User: Which surface of the target does this nanobody cover? The target is 3-hydroxybutyryl-CoA dehydrogenase from Geobacillus, possibly just one domain of it.

Target sequence: MAETIAVIGAGVMGSGIAQTAAMAGKTVHFYDVSETALQNGLASVEKSLRRFVKAGQLSEQEAEAALGRIRPATGSARRSFCASSLKPGI

Starting nanobody: QVQLQESGGGLVEAGGSLRLSCLGSGLFSTISRMGWFRQAPGKEREFVASIRLSFGTTNYADSVKGRFTISRDNAKNTVYLQMSSLKPEDTAVYYCAGTSLAGRPVWGQGTQVTVSS

Backbone model:
Amino acid sequence: MAETIAVIGAGVMGSGIAQTAAMAGKTVHFYDVSETALQNGLASVEKSLRRFVKAGQLSEQEAEAALGRIRPATGSARRSFCASSLKPGI
Amino acid sequence: QVQLQESGGGLVEAGGSLRLSCLGSGLFSTISRMGWFRQAPGKEREFVASIRLSFGTTNYADSVKGRFTISRDNAKNTVYLQMSSLKPEDTAVYYCAGTSLAGRPVWGQGTQVTVSS
Repeated sequence: MAETIAVIGAGVMGSGIAQTAAMAGKTVHFYDVSETALQNGLASVEKSLRRFVKAGQLSEQEAEAALGRIRPATGSARRSFCASSLKPGI
Repeated sequence: QVQLQESGGGLVEAGGSLRLSCLGSGLFSTISRMGWFRQAPGKEREFVASIRLSFGTTNYADSVKGRFTISRDNAKNTVYLQMSSLKPEDTAVYYCAGTSLAGRPVWGQGTQVTVSS
């Protein structure tokens, strides 16, 4: 059974927490008021996961699953529709 | 911003093969996942295949599994769709699409694929 956590803030600390929790199998609701900070935080997680894959510490499939567990904030109506046009799991 | 250009479409006989290409330009480094969609006349646009550029992980619609292969060449900002064992039912306009992790999708203009029986 996967646990769900919330991470508030997409700075260096928040992004690191989100990544670690997602790698451990948790679903992460990842919030920031700044869309730019959220995008940068998600990009840094993706780059970090790629480094784990290149180092042989994580499979490509495990990295994809971890990234997919991180759910960006959808509290703003302007942001609620940004991520769904490509359906990576379908 | 980001611009996507498809190429490689055309007319092919059933059972044949085609390779589509999608070249990205502009702020392409913001794109995390690329994919192909298709739209046949009178039908809604449907998902075909996608690839995570950083990991290389792929996903396919059931109707194309085993016949189509998506791949990428990150050095060239290009994604490919190798189509084999083509059927008349694969006839459609094929669209390349890309999305950032939290952004809206970007679409190409589409390329026609016609499979004759």

Advisor: It covers a largely helical face, where the target's Leu42, Leu49, Ala63 and Leu67 offer nonpolar surface among acidic Glu46, Glu60 and Glu64. It also reaches Leu86 and Pro88 near the target's C-terminus. Numbering is sequential along each chain, with no antibody scheme. All structures and binding effects here, however plausible, are predictions and not measurements.

User: Each round is compared with the parent, the best design so far. What comes of L101F? In CDR3, Leu101 lies against the target's Leu42, Glu46 and Leu67.

Advisor: Predicted binding is essentially unchanged, so the parent stays. Phenylalanine keeps those contacts and adds the target's Ala43 and Ala83. The patch seems to accept a larger hydrophobic group without rewarding it.

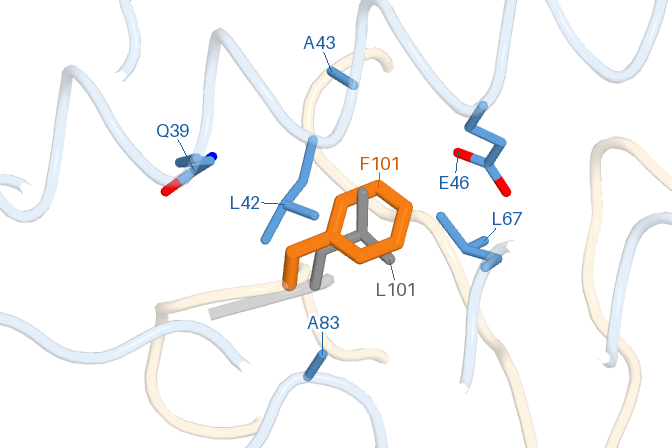
L101F beside target Leu42, Ala43, Glu46 and Leu67, with the old side chain gray, the new one orange and target residues blue. Throughout, dashed lines are the polar contacts of just the one model drawn; the text follows the consensus of the predictions, so the two can differ.

User: And T57R? Thr57, in CDR2, touches the target's Glu60 and Glu64 and hydrogen-bonds to the latter.

Advisor: Predicted binding is much weaker, and no reliable pose emerges. Arginine complements glutamate in charge, but may be too long for a place that compact threonine fills.

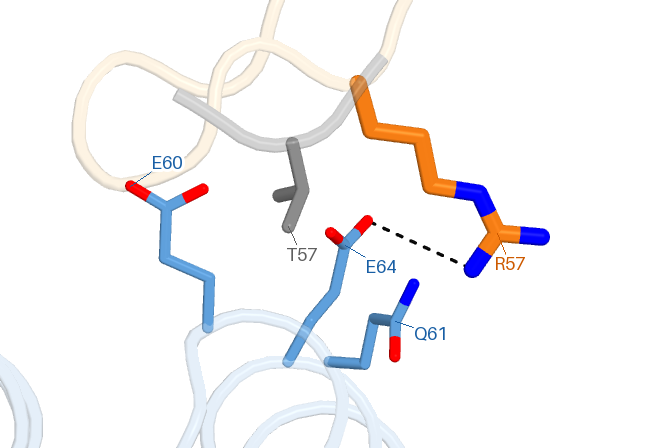
T57R near target Glu60, Gln61 and Glu64.

User: Ser54, also in CDR2, rests against the target's Glu46 and hydrogen-bonds to it. What does S54A do?

Advisor: It greatly reduces predicted binding and leaves the placement uncertain. Alanine lacks only serine's hydroxyl, which suggests that the bond to the carboxylate matters.

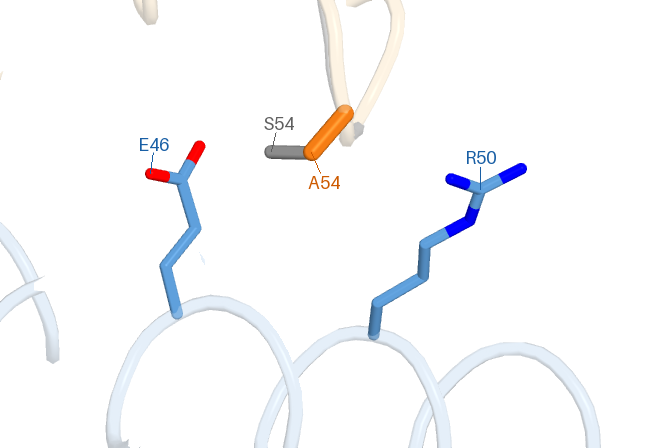
S54A laid onto the parent's pose, near target Glu46 and Arg50.

User: What about S54L, replacing that same partner of Glu46?

Advisor: This is computed to be highly unfavorable, with no dependable binding geometry. Leucine cannot donate the side-chain hydrogen bond, and its extra nonpolar surface apparently offers no compensation.

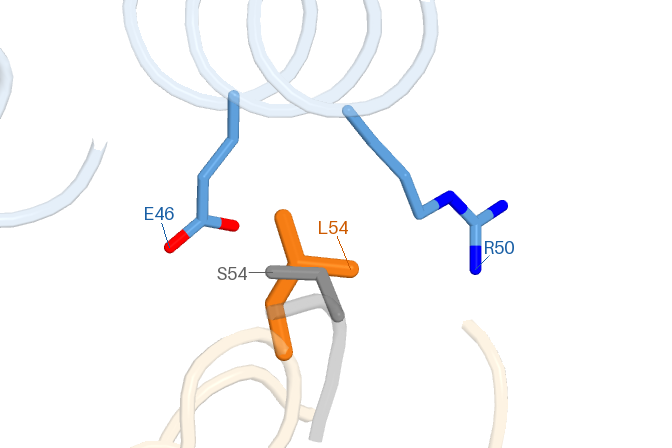
L54's position in S54L, near target Glu46 and Arg50.

User: How does F55L fare? Phe55, in CDR2, contacts the target's Glu46, Leu49, Arg50, Ala63, Glu64 and Leu67.

Advisor: Predicted binding drops sharply, and the complex is poorly defined. The ring spans residues from two helical stretches, and leucine is probably too small to bridge them.

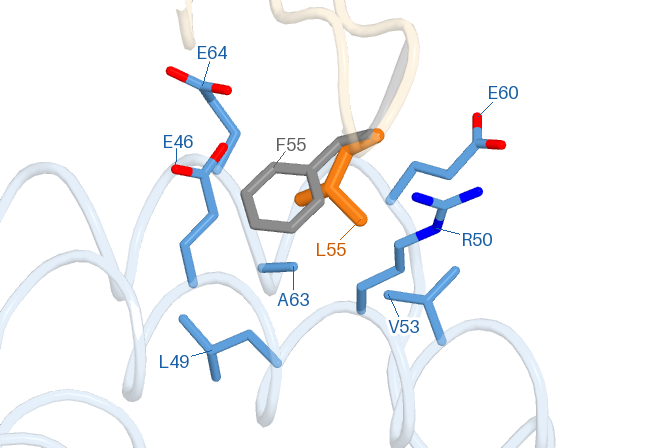
F55L laid onto the parent's pose, among target Glu46, Leu49, Arg50, Ala63 and Glu64.

User: In CDR1, Arg33 forms a salt bridge with the target's Glu64 and touches Leu86. What happens with R33W?

Advisor: Predicted binding is reduced, and the pose becomes uncertain. Tryptophan has no charge to pair with Glu64, a likely source of the loss.

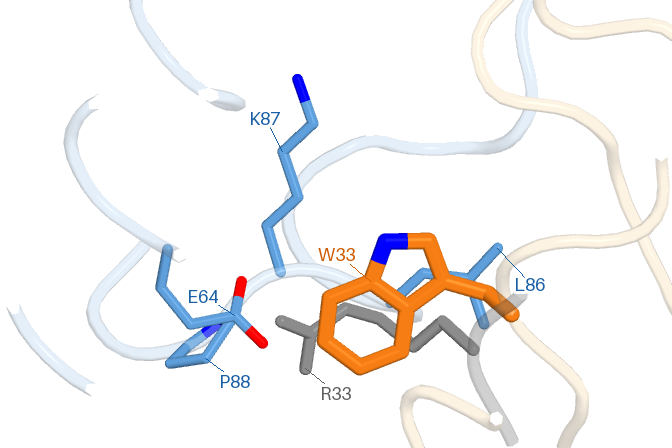
R33W near target Glu64, Leu86, Lys87 and Pro88.

User: What about F55W, at the ring lying between the target's Leu49, Ala63, Leu67 and their neighbors?

Advisor: Predicted binding is improved, and this becomes the parent. Trp55 keeps all of phenylalanine's contacts, reaches the target's Glu60 and hydrogen-bonds to Glu64. Elsewhere, the nanobody's Ala102 meets target Pro72, while its Thr57 stops packing against Glu64. Indole probably suits this site by combining a broad face with an NH donor.

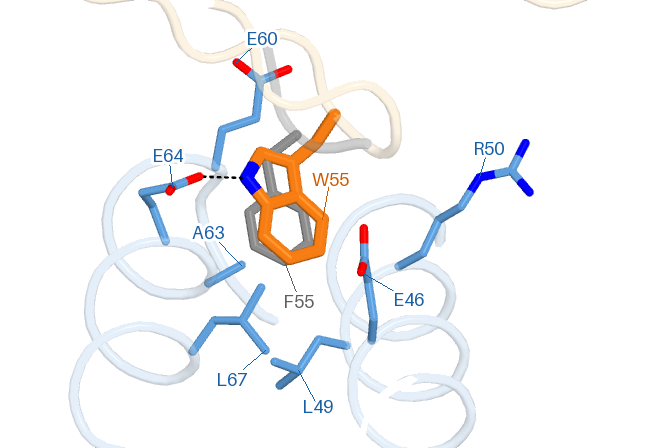
F55W among target Glu46, Leu49, Arg50, Glu60, Ala63, Glu64 and Leu67.

User: With Trp55 in place, Ser54 still hydrogen-bonds to the target's Glu46. How does S54M do?

Advisor: The prediction is for far weaker binding, without a trustworthy pose. Methionine is flexible, but like alanine and leucine it cannot stand in for the hydroxyl.

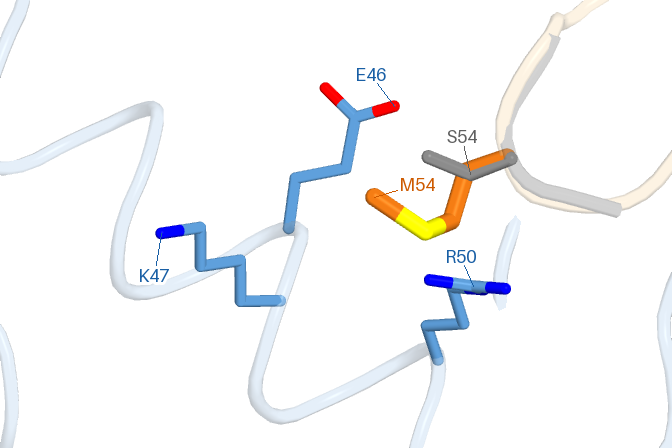
S54M laid onto the parent's pose, near target Glu46, Lys47 and Arg50.

User: And L101R, where leucine touches the target's Leu42, Glu46 and Leu67?

Advisor: Predicted binding is greatly reduced, and the nanobody has no clear placement. Phenylalanine is tolerated here, so the likelier problem is putting a charge against two leucines, even with a glutamate nearby.

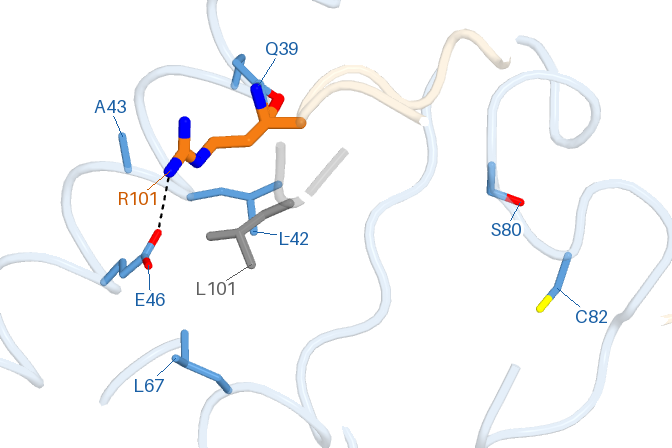
L101R near target Leu42, Ala43, Glu46 and Leu67.

User: Ser32, in CDR1, also hydrogen-bonds to the target's Glu46. What is the effect of S32R?

Advisor: It is computed to be strongly unfavorable, with the pose unresolved. A salt bridge is conceivable, but arginine may crowd a glutamate already surrounded by nanobody side chains.

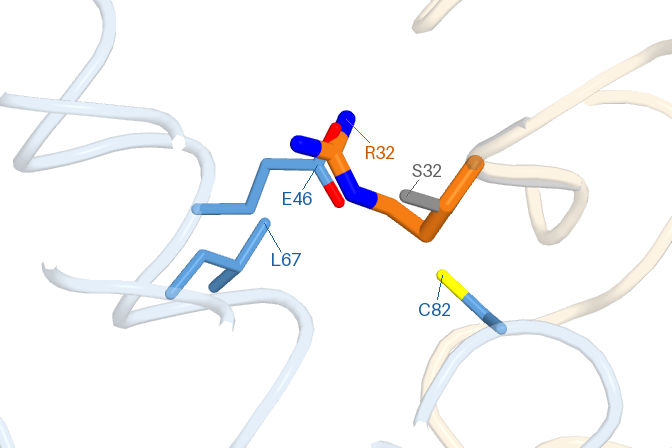
S32R laid onto the parent's pose, near target Glu46, Leu67 and Cys82.

User: What about W55M+S100G+L101P? Trp55 spans the target's helices, Ser100 in CDR3 grazes Gln39, and Leu101 covers Leu42 and Leu67.

Advisor: Together they make predicted binding much weaker, and no convincing complex forms. Losing the indole could cost packing, and glycine and proline could reshape CDR3, but their effects cannot be separated.

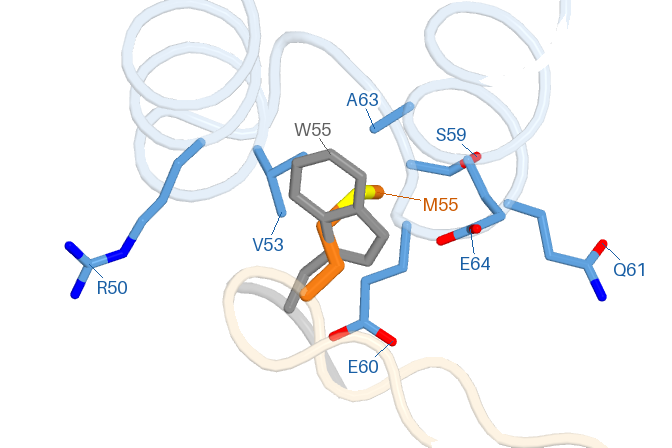
W55M laid onto the parent's pose, near target Arg50, Glu60, Ala63 and Glu64.

User: And N59T+L101N+R104S? In this parent, Asn59 in CDR2 and Arg104 in CDR3 have no consistent target contact, while Leu101 sits on the Leu42 and Leu67 patch.

Advisor: Predicted binding falls steeply, with no reliable arrangement. Polar asparagine on that nonpolar patch is a plausible cause, though the other substitutions may contribute.

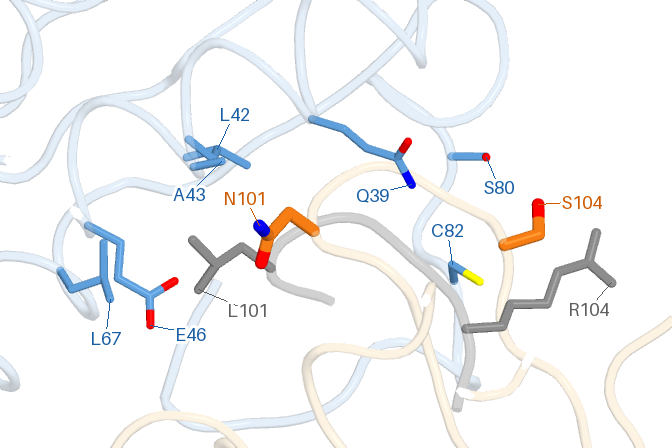
L101N and R104S, with target Gln39, Leu42, Glu46 and Leu67.

User: Ser50, in CDR2, touches the target's Leu86. What does S50G give?

Advisor: Much weaker predicted binding. The nanobody takes a different pose, in which Gly50 has no lasting contact with the target. Serine may help support the loop, but one lost contact hardly explains so large an effect.

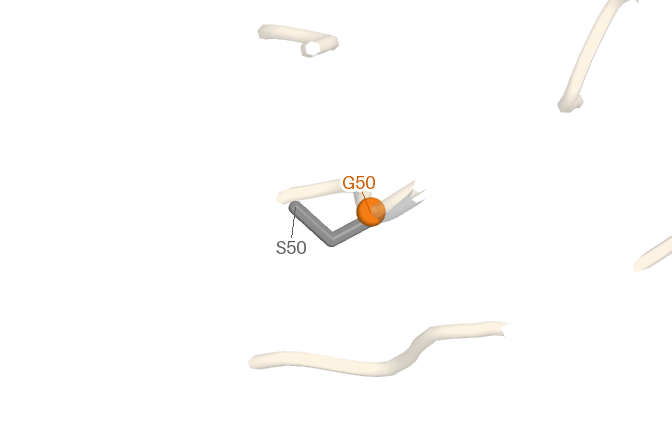
S50G with the parent laid onto the new pose, and no target residue close enough to be drawn.

User: What comes of S32H+S54R+T99Y? Both serines hydrogen-bond to the target's Glu46, and Thr99, in CDR3, has no steady contact in this parent.

Advisor: The combination is computed to be very unfavorable, and its pose is unclear. Two larger residues may crowd Glu46, consistent with the earlier serine substitutions, but this says little about Tyr99 alone.

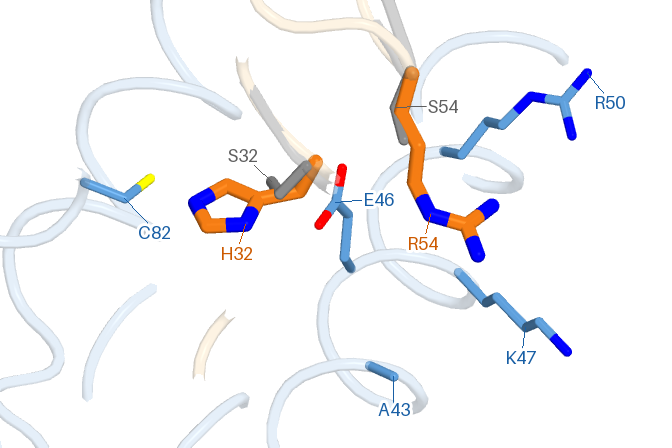
S54R and S32H laid onto the parent's pose, near target Ala43, Glu46, Lys47 and Arg50.

User: How about S54G, removing the side chain that bonds to Glu46?

Advisor: Predicted binding is greatly weakened, again without a settled pose. Smaller and larger replacements both fare badly, which points to a need for serine's short hydrogen-bond donor.

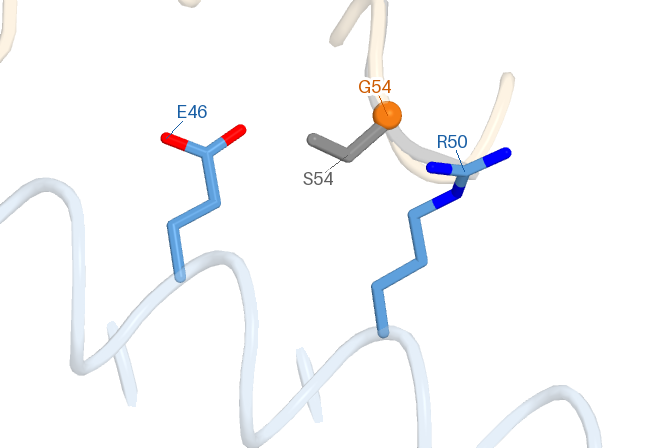
S54G laid onto the parent's pose, near target Glu46 and Arg50.

User: What does T99R do alone, given that Thr99 makes no regular contact with the target?

Advisor: Predicted binding is stronger, and the parent now carries Trp55 and Arg99. The pose shifts, and Arg99 lies against the target's terminal Ile90. The nanobody's Arg33 also reaches Ile90, its framework Phe47 meets Gly89, and its Ser50 hydrogen-bonds to the Gly89 backbone, while Ala102 leaves Pro72. The long side chain probably helps gather the target's tail against the nanobody.

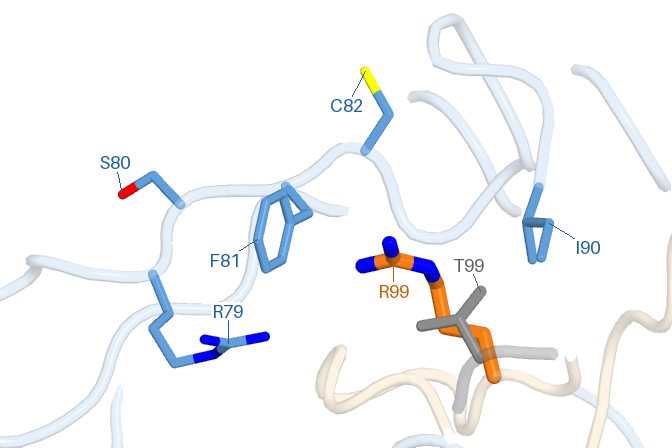
T99R near target Arg79, Ser80, Phe81, Cys82 and Ile90.

User: And T30L+T57V+P105E? Thr30, in CDR1, brushes the target's Gln39. Thr57 touches Glu60 and hydrogen-bonds to Glu64, and Pro105, in CDR3, has no steady contact.

Advisor: The set is computed to be favorable, and all three enter the parent. Leu30 rests on the target's Gln39 and forms a backbone hydrogen bond with it. Val57 packs against Glu60 and Glu64, while Glu105 makes no consistent contact. The nanobody's Leu101 gains target Ala43, and its Ser32 loses the bond to Glu46.

Closer packing may explain the gain, but no single substitution can be credited. The side-chain hydrogen bonds from positions 32 and 57 appear dispensable here, which fits crowding as the trouble with arginine at both.

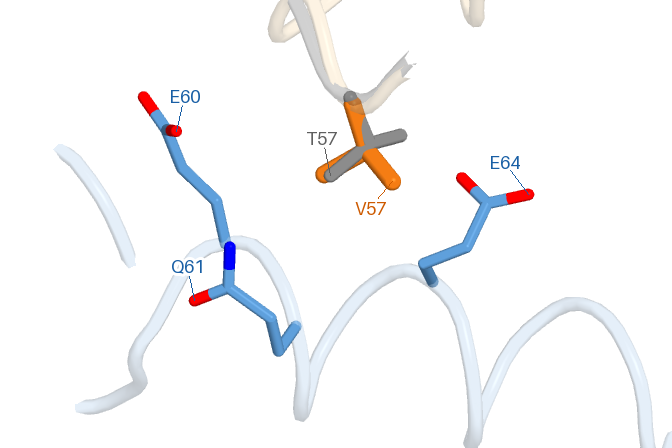
T57V near target Glu60, Gln61 and Glu64.

User: Leu101 now touches the target's Leu42, Ala43, Glu46 and Leu67, with a backbone hydrogen bond to Gln39. What about L101Y?

Advisor: Predicted binding is reduced, so leucine stays. Tyr101 touches Gln39, Leu42, Ala43 and Glu46 and hydrogen-bonds to Glu46, but gives up Leu67 and the backbone bond. The nanobody's Arg52 gains a salt bridge to Glu46, and its Ala102 reaches Glu35. However, Ser54 no longer packs on Glu46, nor Trp55 on Glu60 and Glu64. Since phenylalanine is neutral in an earlier parent, the hydroxyl may be what disturbs the fit.

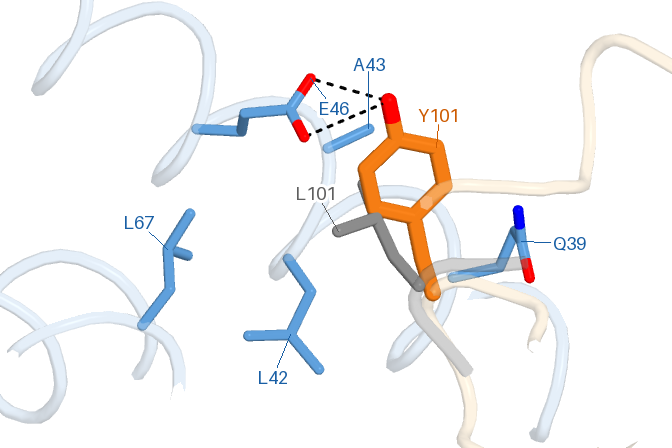
L101Y near target Gln39, Leu42, Ala43, Glu46 and Leu67.

User: Gly98, in CDR3, only just reaches the target's Ile90. How does G98I fare?

Advisor: It is computed to be highly unfavorable, with no credible pose. A branched side chain may clash or restrict the loop's backbone, though the slight original contact leaves the reason open.

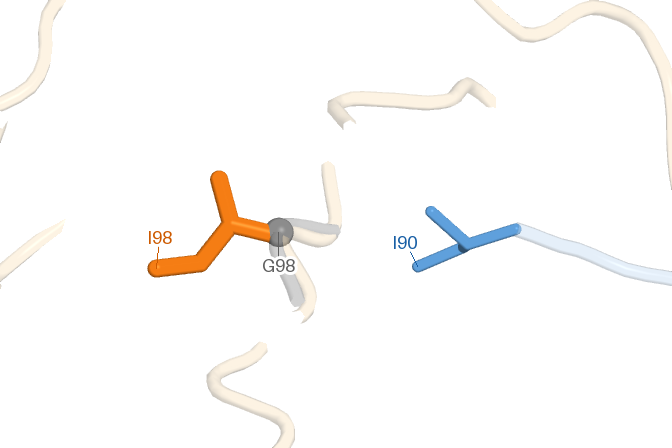
G98I laid onto the parent's pose, beside target Ile90.

User: Which design is best overall, and what does this target want from a binder?

Advisor: The best carries T30L+F55W+T57V+T99R+P105E. Its predicted binding is much stronger than the starting nanobody's, and its interface is modelled with confidence.

Final nanobody: QVQLQESGGGLVEAGGSLRLSCLGSGLFSLISRMGWFRQAPGKEREFVASIRLSWGVTNYADSVKGRFTISRDNAKNTVYLQMSSLKPEDTAVYYCAGRSLAGREVWGQGTQVTVSS

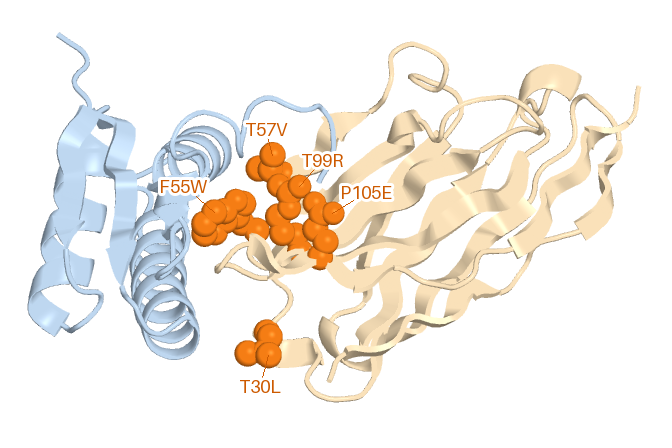
The final complex, with the target pale blue, the nanobody pale orange and side chains that differ from the start as orange spheres.

The predictions favor a large aromatic at nanobody position 55, best of those tried being tryptophan, which covers the target's Leu49, Ala63 and Leu67 and hydrogen-bonds to Glu64. They favor serine at 54 for the target's Glu46, and a hydrophobic residue such as leucine at 101 for Leu42 and Leu67. The nanobody's Arg33 and Arg52 pair with Glu64, though Arg52 is never varied.

At the edges, arginine is favored at 99, where the final model shows it packing on the target's Ile90 and bonding to its backbone, with the nanobody's Phe37, Phe47 and Ala97 also meeting the tail. Leu30, Leu101 and Ala102 make backbone hydrogen bonds with target Gln39, and Arg104 pairs with target Glu35. Leu30, compact Val57 and Glu105 are supported only as a group.

The predictions argue against shrinking position 55, replacing Ser54, Ser50, Arg33 or Gly98 with the residues tried, or putting charged or polar groups at 101. Nor does an acidic surface welcome arginine everywhere: at 32, 57 and 101, fit appears to matter more than complementary charge.